The target was the small subunit of nitrite reductase [NAD(P)H] from Pseudomonadota.

Target sequence: MTEWKPICRVDDIPVLGSRRVARPQGLDVAIFRNDSGGVFALLDRCPHKGGPLSQGIVFGTHVACPMHNWTIGLCDGQAAAPDEGCTPKFAVKVEDGVVLLDAQELATVATDLTRPVAGPARRVSVA

Starting nanobody, numbered sequentially along its chain: EVQLVESGGGVVQPGGSLRLSCVASRITVSLHFMAWYRQTPGNQRDWLATILPDGRLVYADSVKGRFTVSRDNAKNTVYLQMNSLRPEDTALYYCYDFLDRYWGQGTLVTVSS

The two are predicted to dock like this:
Amino acid sequence: MTEWKPICRVDDIPVLGSRRVARPQGLDVAIFRNDSGGVFALLDRCPHKGGPLSQGIVFGTHVACPMHNWTIGLCDGQAAAPDEGCTPKFAVKVEDGVVLLDAQELATVATDLTRPVAGPARRVSVA
Amino acid sequence: EVQLVESGGGVVQPGGSLRLSCVASRITVSLHFMAWYRQTPGNQRDWLATILPDGRLVYADSVKGRFTVSRDNAKNTVYLQMNSLRPEDTALYYCYDFLDRYWGQGTLVTVSS
């Protein structure tokens, strides 16, 4: 059973923008809001060179990293062609205007800073 | 102030093609994230495609393969080439500048037999 942690209200997230969520352990999470009512969460780290996706340009279901314009899918954390790589996605639920994240993911994903957390060329196993 | 002026809309038959233009003033389009959106009555505007400053193109799945964005920096213009048009492509088409958050006025495309 998924344990959902309330994070913020949807209205706290700028349309075509994001809100950064700091964690006691691990890298920050970025919560994005597009202009069609979508709410998404990714690790706040571009797979290219670690740029903060929360400072990127949101369009459609993508965010362009501010450093080198790598474009990352908000639904799956995958870099769009021709780039290759991914950053972790966090499950998101919205209830009564409140954004909720999976508590297990918040506790475990990208919380061990001695291990790789995002990077280029990850897409070797999906066919 | 920033201005975006769309043109090239009109009436075409299903399967036809049309090229829309977005002429910008007071910005340089090659330095901005520029997008095409469309809107049908009673609905919110739908994102179609974005061209990034470095020329990278990203398309919505609904139009990928049929629509192509290009840019002419000398004319400060972004284009939307629409091929294999369908009745559901009937809409008001907008150019948008993400950095200035500015909308053009729109150009109407009607696809009907």

All structures and outcomes here were computed, and none was confirmed by experiment.

## Trial 1: p.Arg56Phe

The change p.Arg56Phe, in the binder's CDR2 loop, ranked far worse than the starting design. Arginine had formed a salt bridge with target Asp83 and a hydrogen bond to the backbone of target Asn69. A phenylalanine side chain could supply neither, and the variant could not be placed reliably on the target.

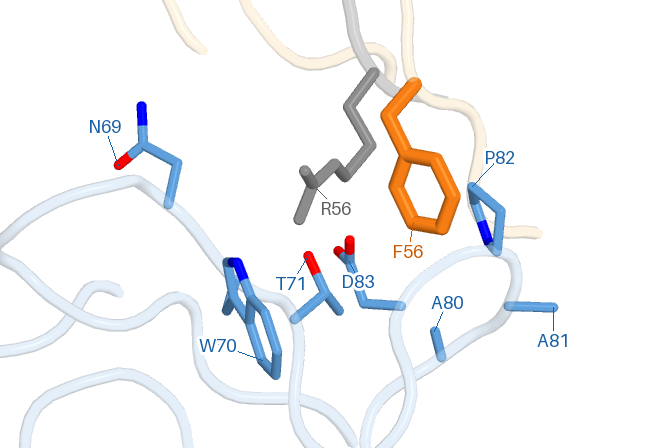
The change p.Arg56Phe near target Asn69 and Asp83, with the old side chain gray, the new one orange and target residues blue. Only one of the repeated predictions is pictured each time, with dashes for its possible hydrogen bonds; the description keeps to bonds found in a majority of the models.

## Trial 2: p.Arg56Tyr

With p.Arg56Tyr, computed binding fell far below that of the start, still the current lead. Tyrosine offered a hydroxyl for hydrogen bonding but no positive charge for target Asp83, and the binder's position was again uncertain.

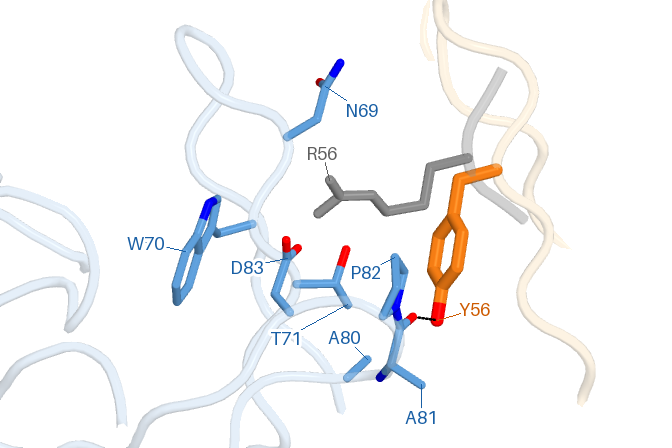
The change p.Arg56Tyr near target Asn69, Trp70 and Asp83.

## Trial 3: p.Phe33Ile

In CDR1, p.Phe33Ile scored below the current lead. Phenylalanine had rested against target Ile57, Phe59 and Ala64, a hydrophobic patch on the strands, whereas isoleucine reached only Ile57. Binder Leu52 also lost touch with target Phe59, and binder Leu99 with target Ile57, suggesting that the ring helped seat its neighbors.

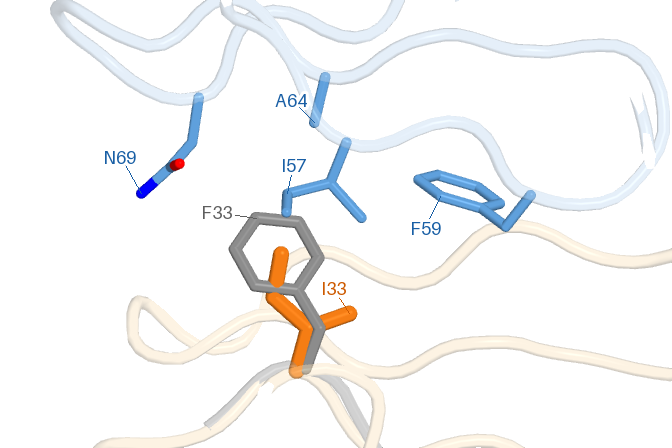
The change p.Phe33Ile beside target Ile57, Phe59 and Ala64.

## Trial 4: p.Leu52Asn

The CDR2 change p.Leu52Asn was expected to hurt binding. Asparagine gained a hydrogen bond to target Thr71 but gave up leucine's packing against target Phe59 and Asn69, and binder Arg56 lost its backbone hydrogen bond. The new polar contact apparently did not repay those losses.

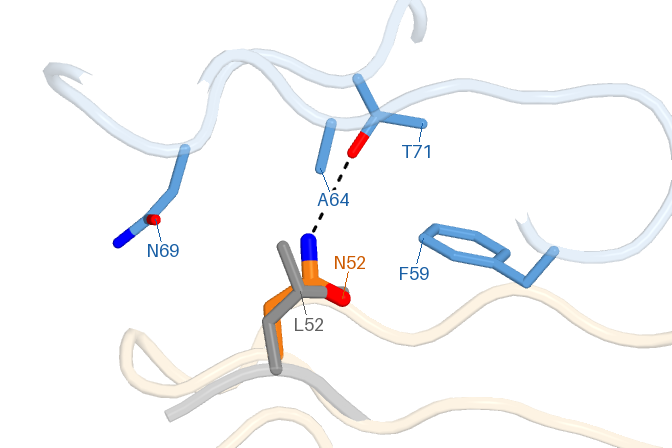
The change p.Leu52Asn among target Phe59, Asn69 and Thr71.

## Trial 5: p.Arg56Thr

The variant p.Arg56Thr scored far below the current lead. No dependable arrangement of the complex emerged. Short and neutral, threonine was probably unable to stand in for arginine's long reach to target Asp83.

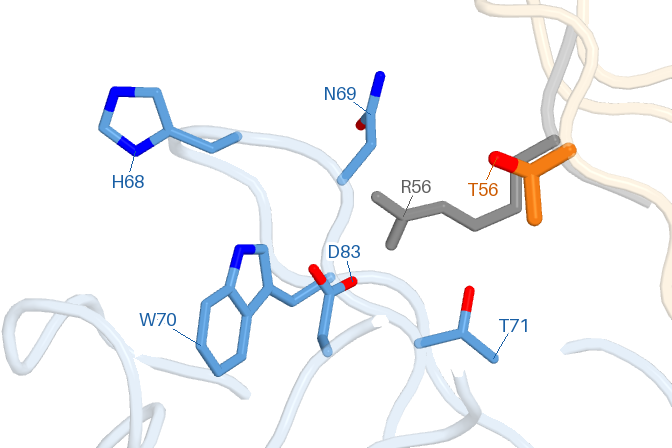
The change p.Arg56Thr with target Asn69, Thr71 and Asp83.

## Trial 6: p.Asp54Thr

Elsewhere in CDR2, p.Asp54Thr ranked about level with the current lead and was not kept. Aspartate had only grazed target His68 and Asn69, and threonine only grazed Asn69. Binder Arg56 lost its hydrogen bond to target Asn69, hinting that this particular bond was dispensable.

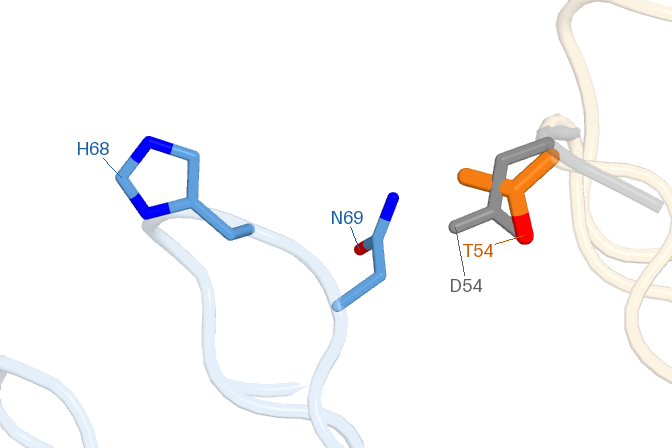
The change p.Asp54Thr beside target His68 and Asn69.

## Trial 7: p.Phe98Trp

In CDR3, p.Phe98Trp sent computed binding sharply down. Phenylalanine had fitted against target Leu16, Ile57 and Phe59. The larger indole may have crowded that hydrophobic surface, although the modelled complex was too uncertain to show it.

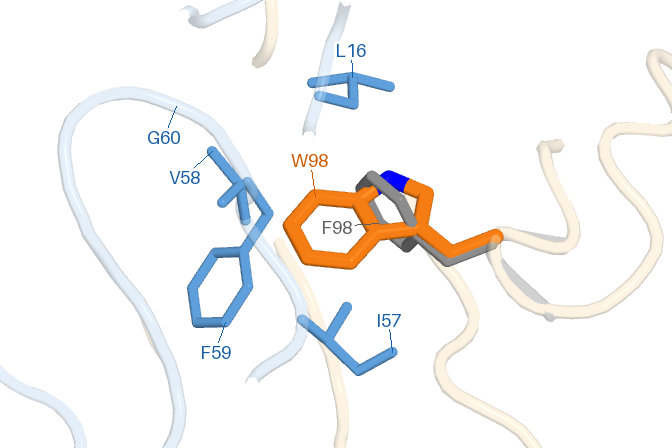
The change p.Phe98Trp, laid onto the earlier design's pose, near target Leu16, Ile57 and Phe59.

## Trial 8: p.Arg56Leu

The change p.Arg56Leu ranked far worse than the current lead. Leucine retained some of the hydrocarbon character of arginine's stem without its charged tip, and no trustworthy placement resulted. Hydrophobic bulk alone seemed a poor match for the target's Asp83 loop.

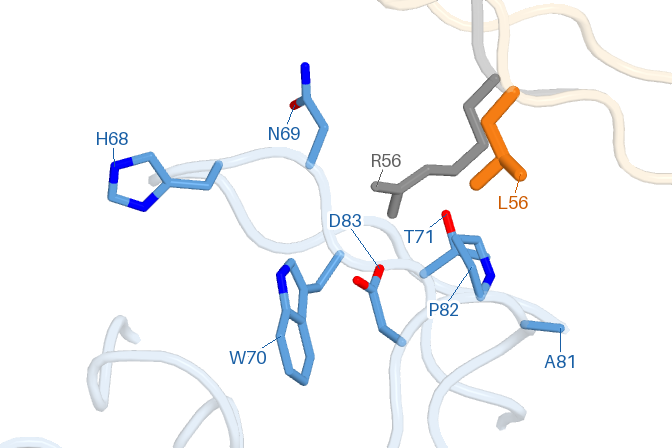
The change p.Arg56Leu near target Asn69, Pro82 and Asp83.

## Trial 9: p.Leu99Asn

In CDR3, p.Leu99Asn ranked better and became the current lead. Leucine had leaned on target Ile57, while asparagine scarcely reached it. The contacts did not explain the gain, though a polar side chain may have suited a position at the edge of the interface.

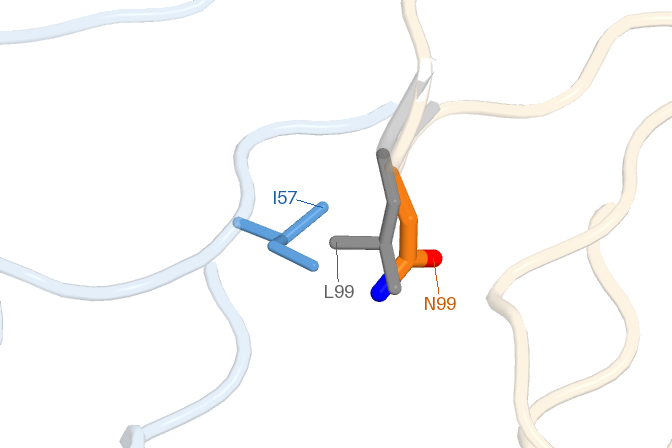
The change p.Leu99Asn beside target Ile57.

## Trial 10: p.Arg56Gln

Added to the design carrying Asn99, p.Arg56Gln scored below the current lead. Glutamine preserved the hydrogen bond to the backbone of target Asn69 and added one to target Thr71, but the salt bridge to target Asp83 was gone. Hydrogen bonds may have kept the binder in place without making up for the missing charge.

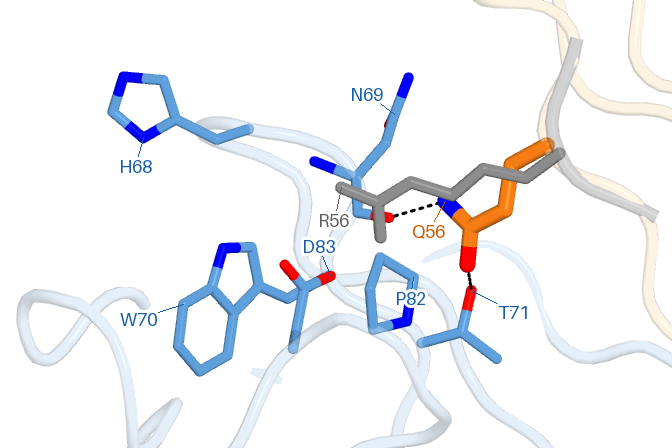
The change p.Arg56Gln with target Asn69, Thr71 and Asp83.

## Trial 11: p.Val58Phe

With p.Val58Phe in CDR2, computed binding went up, and the change joined Asn99 in the current lead. Valine had touched target Phe59 and His62. The ring kept both and extended to target Thr71 and Ala80, while binder Phe33 gained contact with target Asn69. The benefit plausibly came from a broad side chain spanning the strands and the adjoining loop.

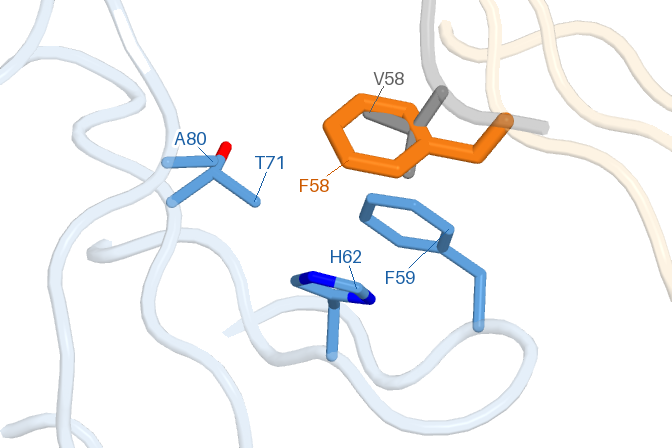
The change p.Val58Phe among target Phe59, His62, Thr71 and Ala80.

## Trial 12: p.Thr50Ile

The CDR2 change p.Thr50Ile ranked worse than the new current lead. Both side chains lay against target Phe59, so the contacts offered no clear cause. Isoleucine may have been too bulky, or threonine's hydroxyl may have mattered.

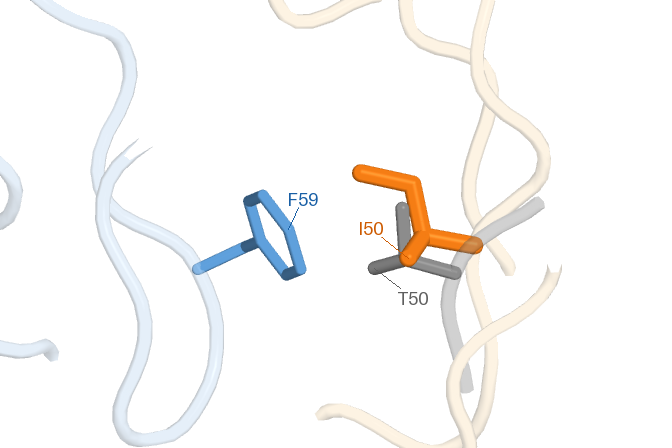
The change p.Thr50Ile beside target Phe59.

## Trial 13: p.Phe58Pro

The change p.Phe58Pro was expected to hurt binding badly. Proline held on to target Phe59 but lost His62, Thr71 and Ala80, and binder Phe33 no longer met target Asn69. Besides covering less surface, proline may have strained the binder's backbone.

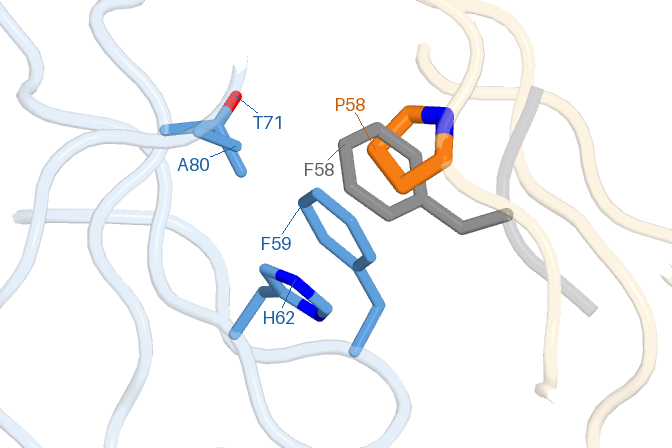
The change p.Phe58Pro near target Phe59, His62, Thr71 and Ala80.

## Trial 14: p.Phe33Ile

Tried again, now alongside binder Phe58 and Asn99, p.Phe33Ile scored below the current lead. The ring had covered target Ile57, Phe59, Ala64 and Asn69, and isoleucine once more reached only Ile57. In both backgrounds, being hydrophobic seemed insufficient without the ring's breadth.

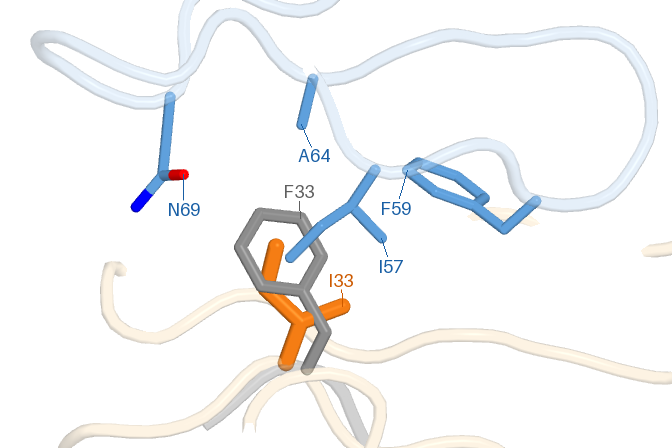
The change p.Phe33Ile among target Ile57, Phe59, Ala64 and Asn69.

## Trial 15: p.Phe58Tyr

Computed binding dropped steeply with p.Phe58Tyr. Tyrosine met the same target residues as phenylalanine, namely Phe59, His62, Thr71 and Ala80, which left the drop unexplained. One possibility was that its hydroxyl lacked room or a hydrogen-bonding partner.

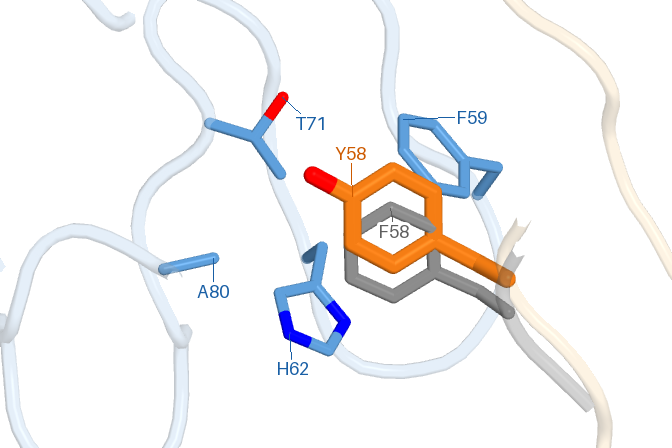
The change p.Phe58Tyr with target Phe59, His62, Thr71 and Ala80.

## Trial 16: p.Phe33His

The variant p.Phe33His ranked far worse than the current lead. Histidine kept contact with target Ile57 but lost Phe59, Ala64 and Asn69. Isoleucine had done the same at less cost, so histidine's polarity probably added a penalty on this largely hydrophobic patch.

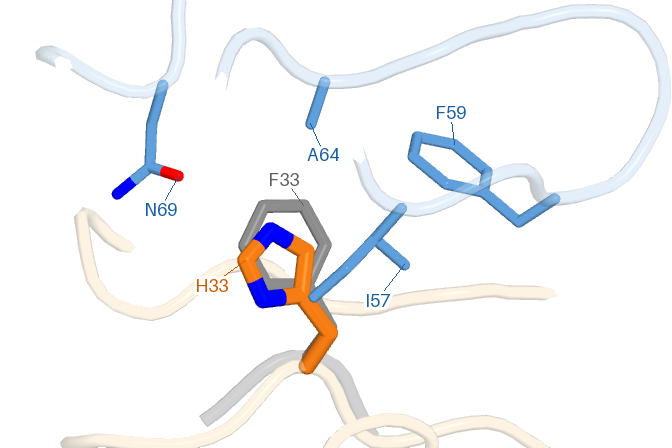
The change p.Phe33His near target Ile57, Phe59, Ala64 and Asn69.

## Trial 17: p.Thr50Ala

With p.Thr50Ala, the design scored far below the current lead. Alanine still touched target Phe59, so no lost partner accounted for the result. Since isoleucine had also ranked worse, the position appeared to favor threonine's intermediate size, its hydroxyl, or both.

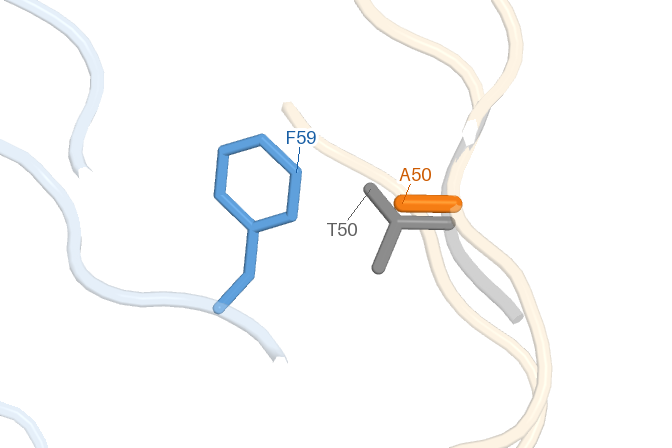
The change p.Thr50Ala beside target Phe59.

## Trial 18: p.Phe58Met

The change p.Phe58Met brought computed binding down by a large margin. Methionine reached target Phe59 and His62 but not Thr71 or Ala80. A flexible hydrophobic chain apparently could not cover this surface as a flat, rigid ring had.

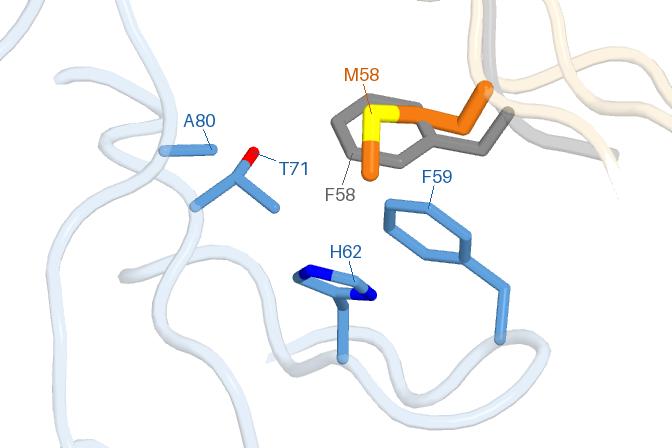
The change p.Phe58Met among target Phe59, His62, Thr71 and Ala80.

## Trial 19: p.Phe58Glu

The variant p.Phe58Glu ranked far worse than the current lead. Its position on the target could not be predicted with confidence. Replacing the ring beside target Phe59 with a carboxylate probably sacrificed packing and introduced a charge that was costly to bury.

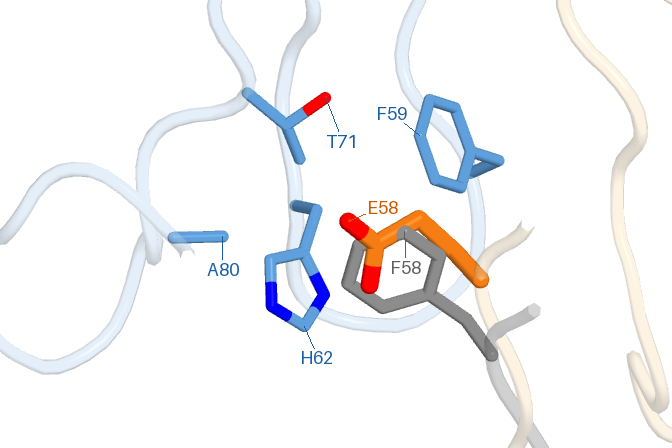
The change p.Phe58Glu near target Phe59, His62, Thr71 and Ala80.

## The final design and what the target wanted

The best design carried p.Val58Phe/p.Leu99Asn, ranked far better than the start and had a confidently predicted interface.

Final sequence: EVQLVESGGGVVQPGGSLRLSCVASRITVSLHFMAWYRQTPGNQRDWLATILPDGRLFYADSVKGRFTVSRDNAKNTVYLQMNSLRPEDTALYYCYDFNDRYWGQGTLVTVSS

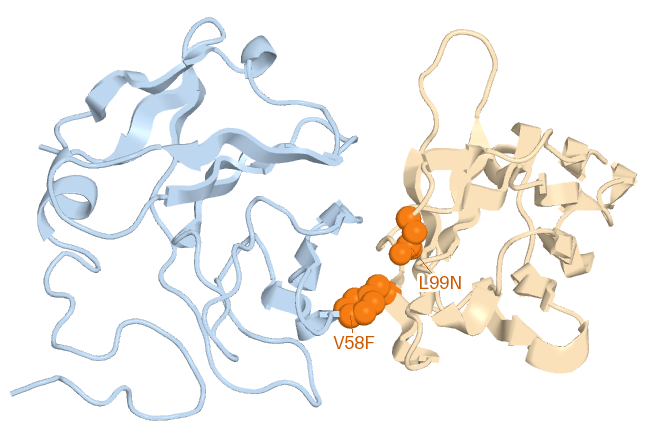
The whole final complex, with the target pale blue, the binder pale orange and the side chains of p.Val58Phe/p.Leu99Asn as orange spheres.

The predictions favored a binder that surrounded target Phe59 with phenylalanines at positions 33, 58 and 98. Binder Phe33 and Phe98 also covered target Ile57, while Phe58 extended across target His62, Thr71 and Ala80. Binder Thr50 and Leu52 added to the packing around target Phe59, and each outranked the replacements tried.

Beside that patch, the predictions favored arginine at binder position 56, most likely for its salt bridge to target Asp83. In the final model it also lay against target Pro82 and hydrogen-bonded to the backbone of Ala80 and Ala81. In the binder's framework, Tyr37 and Gln44 hydrogen-bonded to target Asp35 and Trp47 touched target Gly60, though no trial tested them. At the binder's periphery, asparagine was preferred to leucine at 99, and position 54 accepted either aspartate or threonine.

The predictions argued against removing the binder's charge at 56, shrinking the side chains at 33 or 58, or making positions 33, 52 or 58 more polar. Even close aromatic relatives, tyrosine at 58 and tryptophan at 98, were expected to hurt binding greatly.